# Mutating a nanobody against the spliceosomal protein Sm D2

The target was small nuclear ribonucleoprotein Sm D2 from seed plants: MSRPMEEDAPSKNEEEEFNTGPLSVLMMSVKNNTHVLINCRNNRKLLGRVRAFDRHCNMVLENVREMWTEPGKTGKGKKKAQPVNKDRFISKMFLRGDSVIIVLRNPK

The starting nanobody (VHH) was: EVQLLESGGGEVQPGGSLRLSCAASGFTVSDNLMSWYRQAPGKQREWVSIITPSGSIIYAESVKGRFTISRDNAKNTLYLQMSSLRAEDTAVYYCARFEPEDGDKYDVDYPEYWGQGTLVTVKP

The site lay mostly on the target's β-strands. In the binder's CDR3, Asp104, Tyr106 and Val108 made backbone hydrogen bonds with target Arg96, Phe94 and Lys92, respectively. Side chains from all three CDRs gathered around target Phe94, and charged CDR3 residues paired with target Arg44, Glu66, Arg88 and Lys92. Numbering is sequential along each chain and follows no antibody scheme.

All structures and effects on binding were computed, not measured, and reflect how a structure prediction model judged the interface. Each mutant was compared with its parent, the best design up to that point.

## D104H

Besides its backbone bond to target Arg96, binder Asp104 rested against target Arg96 and Ser99 and hydrogen-bonded to the serine. Histidine here was predicted to leave binding about the same, and the parent was kept.

His104 retained the backbone bond and still lay against target Ser99, although the hydrogen bond to that serine went, as did the salt bridge from binder Asp102 to target Arg44. The backbone may matter more than the side chain at this position.

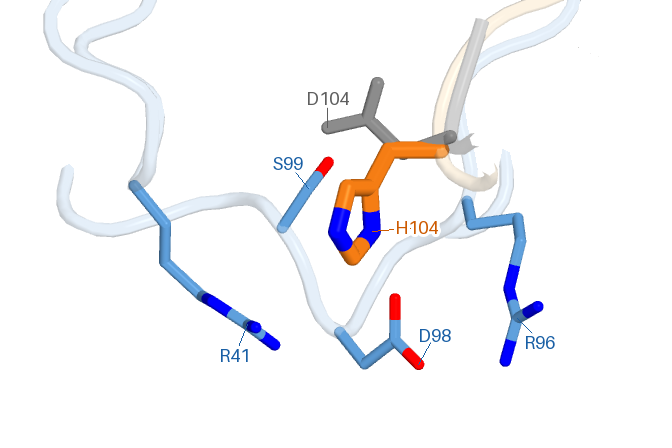
D104H beside target Arg41, Arg96, Asp98 and Ser99, with the old side chain gray, the new one orange and target residues blue. Throughout, dashed lines are the polar contacts of just the one model drawn; the description keeps to bonds found in a majority of the models.

## D102N

Asp102 in CDR3 formed a salt bridge with target Arg44 while sitting near the like charge of target Glu66. The asparagine mutant was predicted to bind more weakly.

It could not be placed reliably on the target, so its contacts were unknown. Since asparagine keeps roughly the shape of aspartate without the charge, the attraction to the arginine probably outweighed any repulsion from the glutamate.

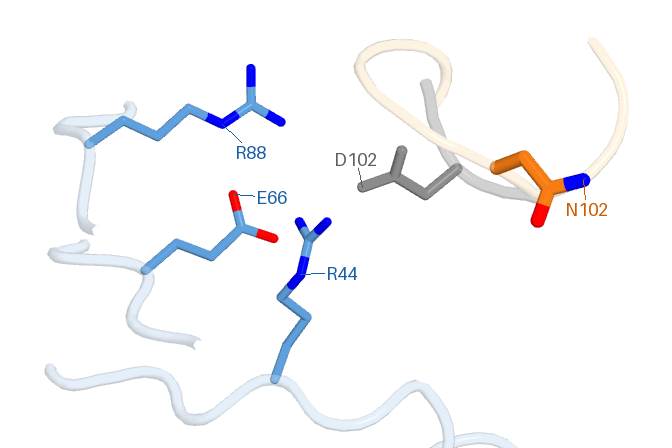
D102N with target Arg44, Glu66 and Arg88.

## S54E

Ser54 in CDR2 had no consistent contact with the target. Replacing it with glutamate was predicted to improve binding greatly, and this mutant became the parent.

Glu54 formed a salt bridge with target Arg96, while binder Asp104 stopped packing against that arginine. The longer, negatively charged side chain apparently reached a partner that serine could not, turning an idle position into a useful one.

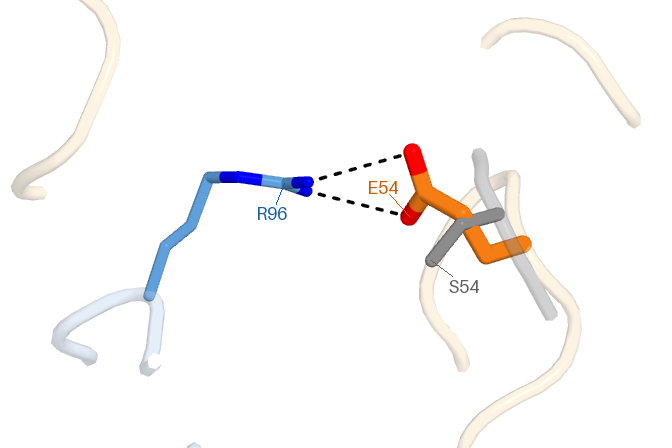
S54E with target Arg96.

## S56L/Y59F

In the new parent, CDR2 Ser56 only grazed target Asp54, His56 and Asn58, and binder Tyr59 grazed target Ala52. Together, the mutations were predicted to impair binding severely.

Leu56 pressed against target Asp54, Asn58 and Phe94, Phe59 met target Glu6, and binder Ile58 lost its contact with target Asn58. Crowding a greasy leucine against polar groups may have cost more than the new packing returned, although neither mutation was tested alone.

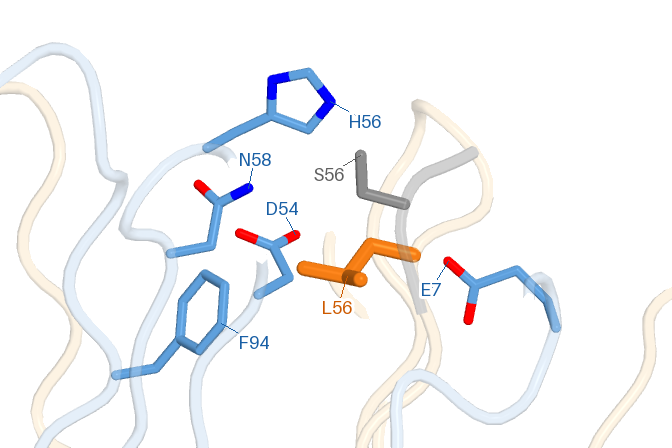
S56L with target Glu7, Asp54, His56, Asn58 and Phe94.

## I50P/V108A

Ile50 in CDR2 touched target Phe94, and Val108 in CDR3 lay across target Lys92, Met93 and Phe94. Predicted binding hardly changed with proline and alanine in their places, so the parent stayed.

Both new residues kept those contacts, including the backbone bond to target Lys92. Binder Trp47 gained contact with target Phe94 as binder Thr52 lost it, and binder Ile58 reached target Val60. The hydrophobic cluster seemed able to repack around smaller nonpolar side chains.

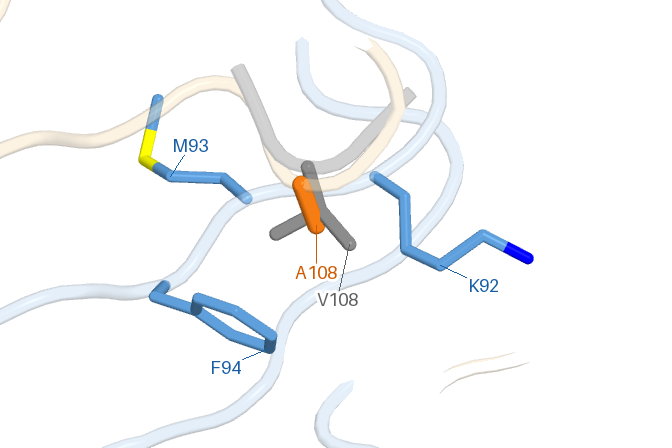
V108A with target Lys92, Met93 and Phe94.

## E101D/V108Y

This mutant shortened CDR3 Glu101, which had a salt bridge to target Arg88, and enlarged binder Val108, which lay on the target strand from Lys92 to Phe94. It was predicted to bind far more weakly.

No dependable model of the complex emerged. Tyrosine could have been too bulky for a position held close by backbone pairing, but this comparison could not separate its effect from that of the shorter acid.

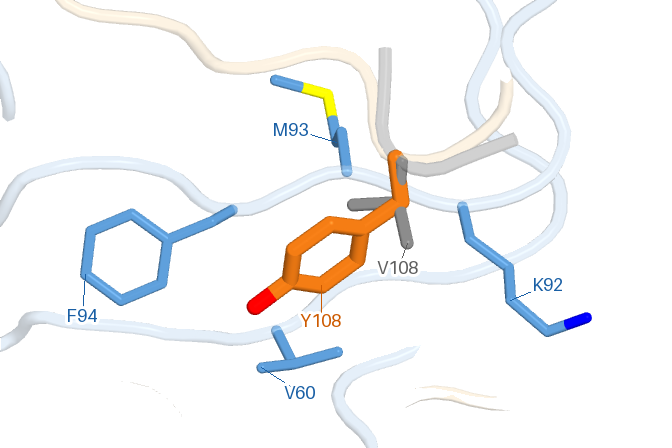
V108Y with target Val60, Lys92, Met93 and Phe94.

## E54Y/E101D

Binder Glu54 and Glu101 formed salt bridges with target Arg96 and Arg88, respectively. Changing them to tyrosine and aspartate was predicted to impair binding.

Asp101 kept its salt bridge, whereas Tyr54 made only glancing contact with target Arg96. The lost charge pair at position 54 was therefore the likelier cause, though a contribution from E101D could not be excluded.

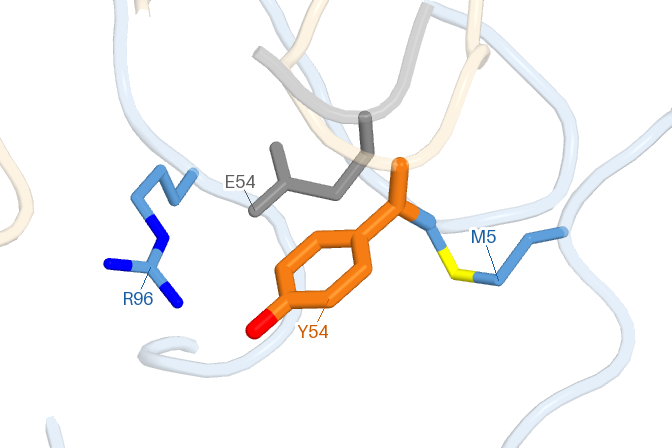
E54Y with target Met5 and Arg96.

## I50R/D107T

Binder Ile50 belonged to the cluster around target Phe94, while Asp107 in CDR3 just brushed target Ile90 and Lys92. With arginine and threonine substituted, the nanobody was predicted to bind much more weakly.

Its placement was too uncertain for contacts to be read. Burying an arginine's charge among nonpolar side chains is usually expensive and would be a plausible explanation, but the threonine may also have played a part.

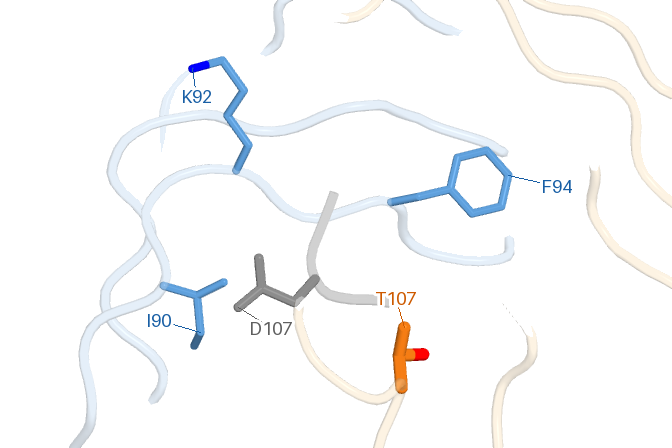
D107T, with the mutant superimposed on the parent's pose, beside target Ile90, Lys92 and Phe94.

## I58F/Y110E

Ile58 in CDR2 sat against target Ala52, Phe53, Asn58 and Met59, and Tyr110 in CDR3 had no regular partner on the target. This pair of mutations was predicted to impair binding.

Phe58 left target Met59 but added target Asp54, Val60 and Phe94, and binder Ser56 gained a hydrogen bond to target Asp54. Glu110 stayed off the interface. These contacts did not explain the result, and broader packing was evidently no guarantee of a better design.

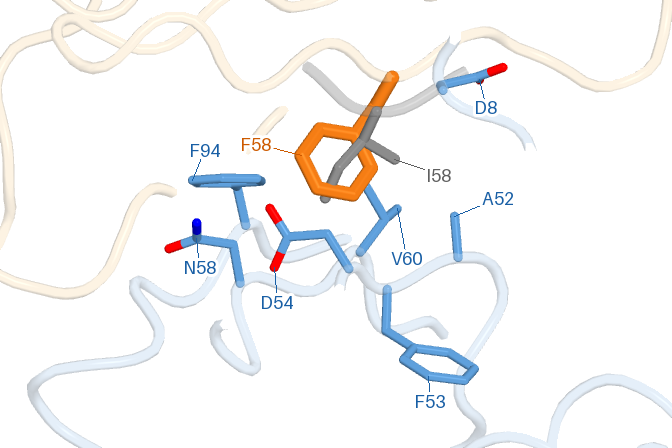
I58F with target Asp8, Ala52, Phe53, Asp54, Asn58, Val60 and Phe94.

## V108L

Binder Val108, in contact with target Lys92, Met93 and Phe94, was changed to leucine. The mutant was predicted to bind more tightly and became the parent, now carrying S54E/V108L.

Leu108 preserved those contacts and the backbone bond, and also reached target Val60. Binder Ile58 lost touch with target Ala52. Leucine's extra carbon probably filled hydrophobic space that valine had left open, without disturbing the strand pairing.

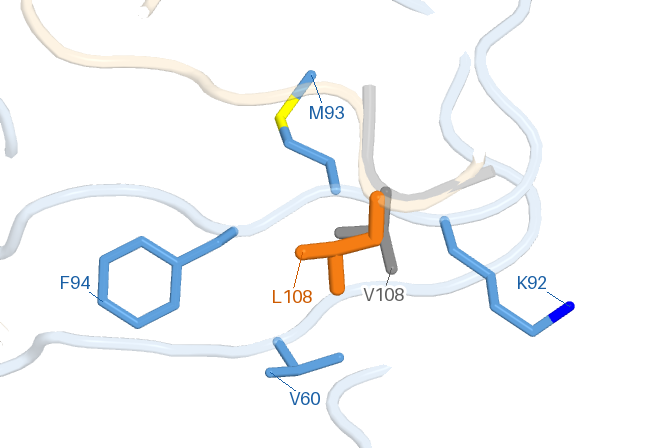
V108L with target Val60, Lys92, Met93 and Phe94.

## Y106Q

Tyr106 in CDR3 lay against target Phe94 and Arg96 and made a backbone bond to the phenylalanine. Glutamine in its place was predicted to impair binding.

Gln106 held on to target Phe94 through both backbone and packing but no longer lay against Arg96. The salt bridge from binder Glu101 to target Arg88 also disappeared. A broad aromatic ring likely suited the phenyl and flat guanidinium groups here better than an amide did.

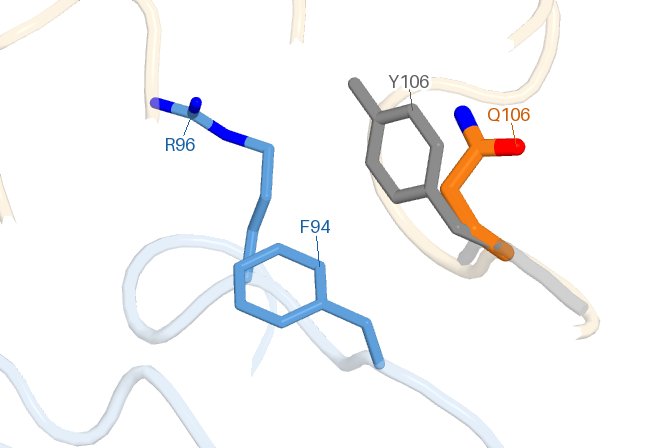
Y106Q with target Phe94 and Arg96.

## E54I

Binder Glu54, the salt-bridge partner of target Arg96, was next replaced on its own. The isoleucine mutant was predicted to bind more weakly.

Ile54 made no lasting target contact. Binder Gly103 gained a backbone hydrogen bond to target Arg96, and binder Ile58 picked up target Ala52 and Phe94, but these did not compensate. Taken with serine and tyrosine, isoleucine suggested that the position needed a negative charge and that bulk alone would not do.

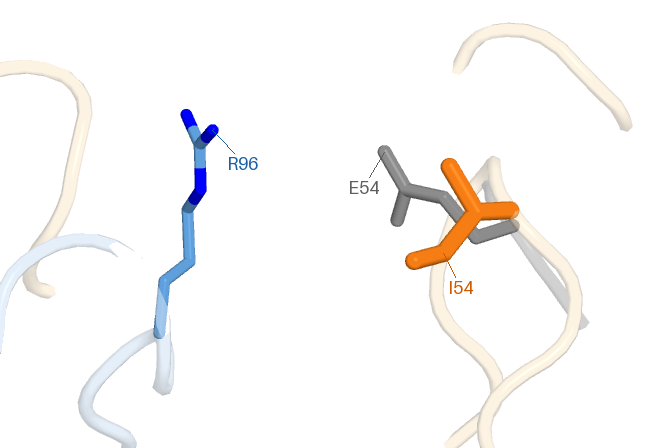
E54I with target Arg96.

## Y106N

Here asparagine replaced the binder's Tyr106 ring, which lay on target Phe94 and Arg96. Weaker binding was predicted.

Asn106 kept only the backbone bond to target Phe94, and the nanobody shifted on the target. Binder Glu101 lost its bridge to target Arg88, and binder Lys105 came away from target Leu95. Backbone pairing alone appeared insufficient to seat this part of the loop.

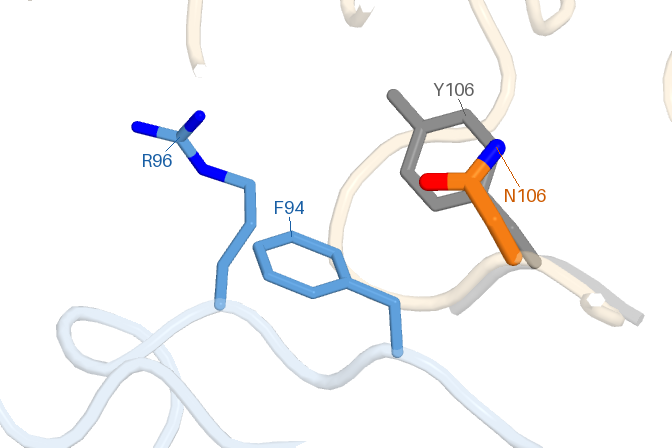
Y106N with target Phe94 and Arg96.

## N32Y/E101I

Asn32 in CDR1 had no persistent target contact, and Glu101 in CDR3 was paired with target Arg88. The double mutation was predicted to improve binding, and both changes joined S54E/V108L in the parent.

Tyr32 remained off the interface, and Ile101 only skimmed target Arg88 and Ile90. Binder Asp104 gained a hydrogen bond to target Asn42, while binder Lys105 left target Leu95. The contacts offered no clear explanation, and neither mutation could be credited alone. The salt bridge from position 101 was at least dispensable in this combination.

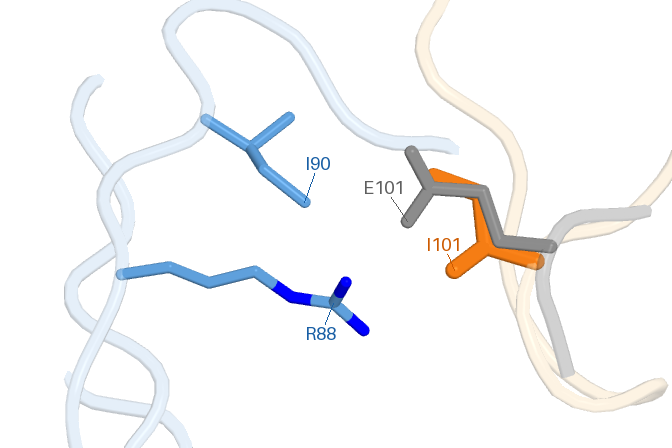
E101I with target Arg88 and Ile90.

## L108Y

Binder Leu108 fitted against target Val60, Lys92, Met93 and Phe94. Tyrosine, this time as a single mutation, was predicted to impair binding drastically.

As with E101D/V108Y, the complex could not be modelled with confidence. With alanine tolerated in a double mutant and leucine preferred to valine, the site seemed to have room for a medium aliphatic side chain but not a long, rigid ring with a polar tip.

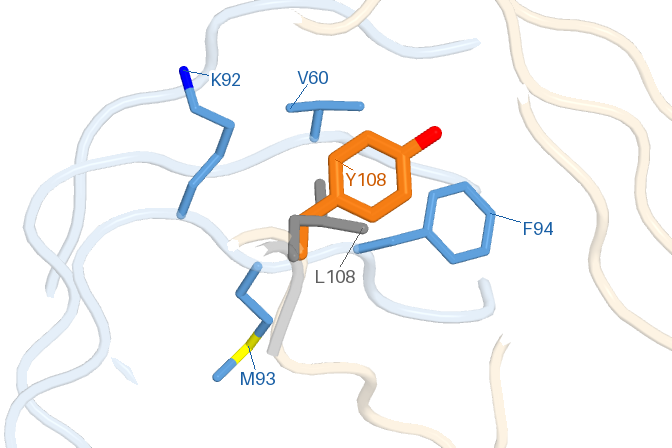
L108Y with target Val60, Lys92, Met93 and Phe94.

## L33V

Leu33 was CDR1's contact with target Phe94. With valine there, the nanobody was predicted to bind more weakly.

Val33 still touched the ring, but CDR3 contacts rearranged: binder Asp104 lost its hydrogen bonds to target Asn42 and Ser99, and binder Asp102 took up the one to Asn42. The shorter, β-branched side chain may have fitted less snugly, with knock-on effects in the neighbouring loop.

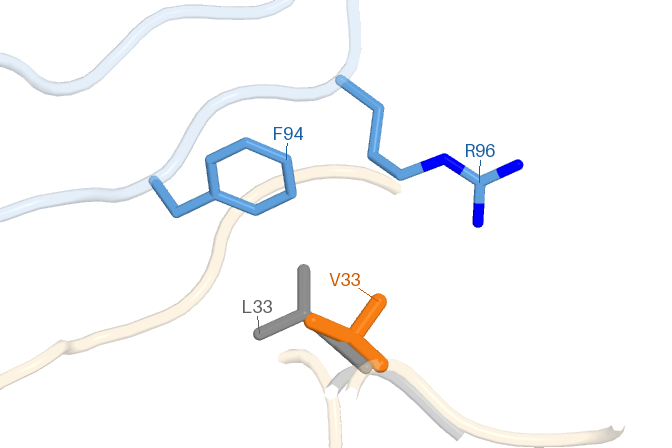
L33V with target Phe94 and Arg96.

## Y106M

Binder Tyr106, still lying on target Phe94 and Arg96, was exchanged for flexible, nonpolar methionine. The mutation was predicted to impair binding.

Met106 kept the backbone bond and packing with target Phe94 but missed Arg96, and binder Asp104 lost its hydrogen bond to target Asn42. Glutamine, asparagine and methionine had all given up the arginine contact, suggesting that tyrosine's value lay in covering both target residues at once.

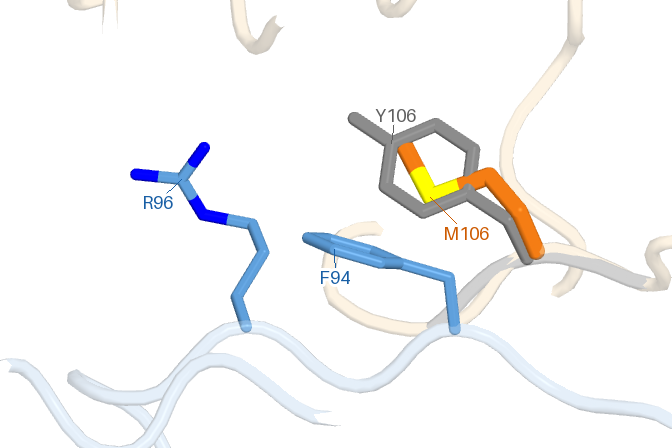
Y106M with target Phe94 and Arg96.

## D109G

In this parent, CDR3 Asp109 made only marginal contact with target Ser91 and Lys92. Glycine was predicted to have no appreciable effect on binding, and the parent was retained.

Gly109 lightly touched target Lys92. The starting design's salt bridge to that lysine was already absent in the parent, so there was probably little to lose.

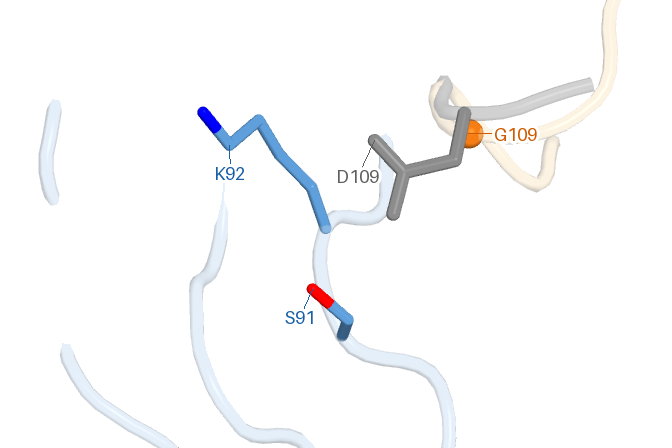
D109G with target Ser91 and Lys92.

## The final design: N32Y/S54E/E101I/V108L

The best design overall was: EVQLLESGGGEVQPGGSLRLSCAASGFTVSDYLMSWYRQAPGKQREWVSIITPEGSIIYAESVKGRFTISRDNAKNTLYLQMSSLRAEDTAVYYCARFEPIDGDKYDLDYPEYWGQGTLVTVKP

It had a confidently modelled interface and was predicted to bind far more tightly than the starting nanobody.

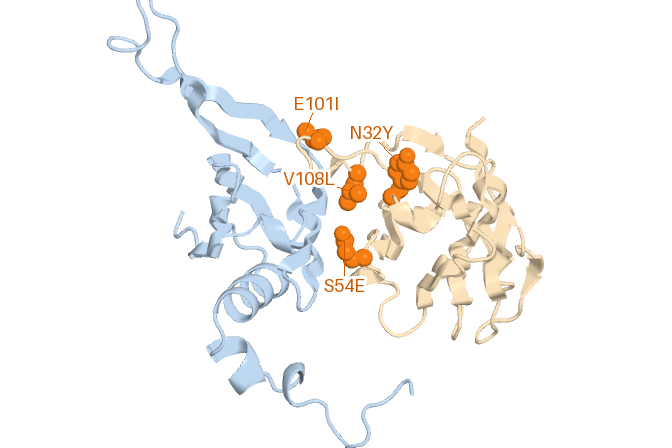
The whole final complex, with the target pale blue, the binder pale orange and side chains that differ from the start as orange spheres.

## What Sm D2 wants from a binder

The predictions favored a CDR3 whose backbone paired with target Lys92, Phe94 and Arg96, together with a largely nonpolar cluster around target Phe94. On the binder, that meant leucine over valine at 33, tyrosine at 106 to span target Phe94 and Arg96, and leucine at 108 to reach target Val60. Around this core they favored acids facing arginines: binder Glu54 with target Arg96, and binder Asp102 with target Arg44 and, in the final design, Arg88. Binder positions 104 and 109 tolerated the replacements tried, and Tyr32 and Ile101 were supported only as a pair.

The predictions argued against tyrosine at binder position 108, losing the ring at 106, and removing the charge at 54 or 102. Arginine at 50, leucine at 56 and phenylalanine at 58 also looked unfavorable, though each was seen only alongside another mutation.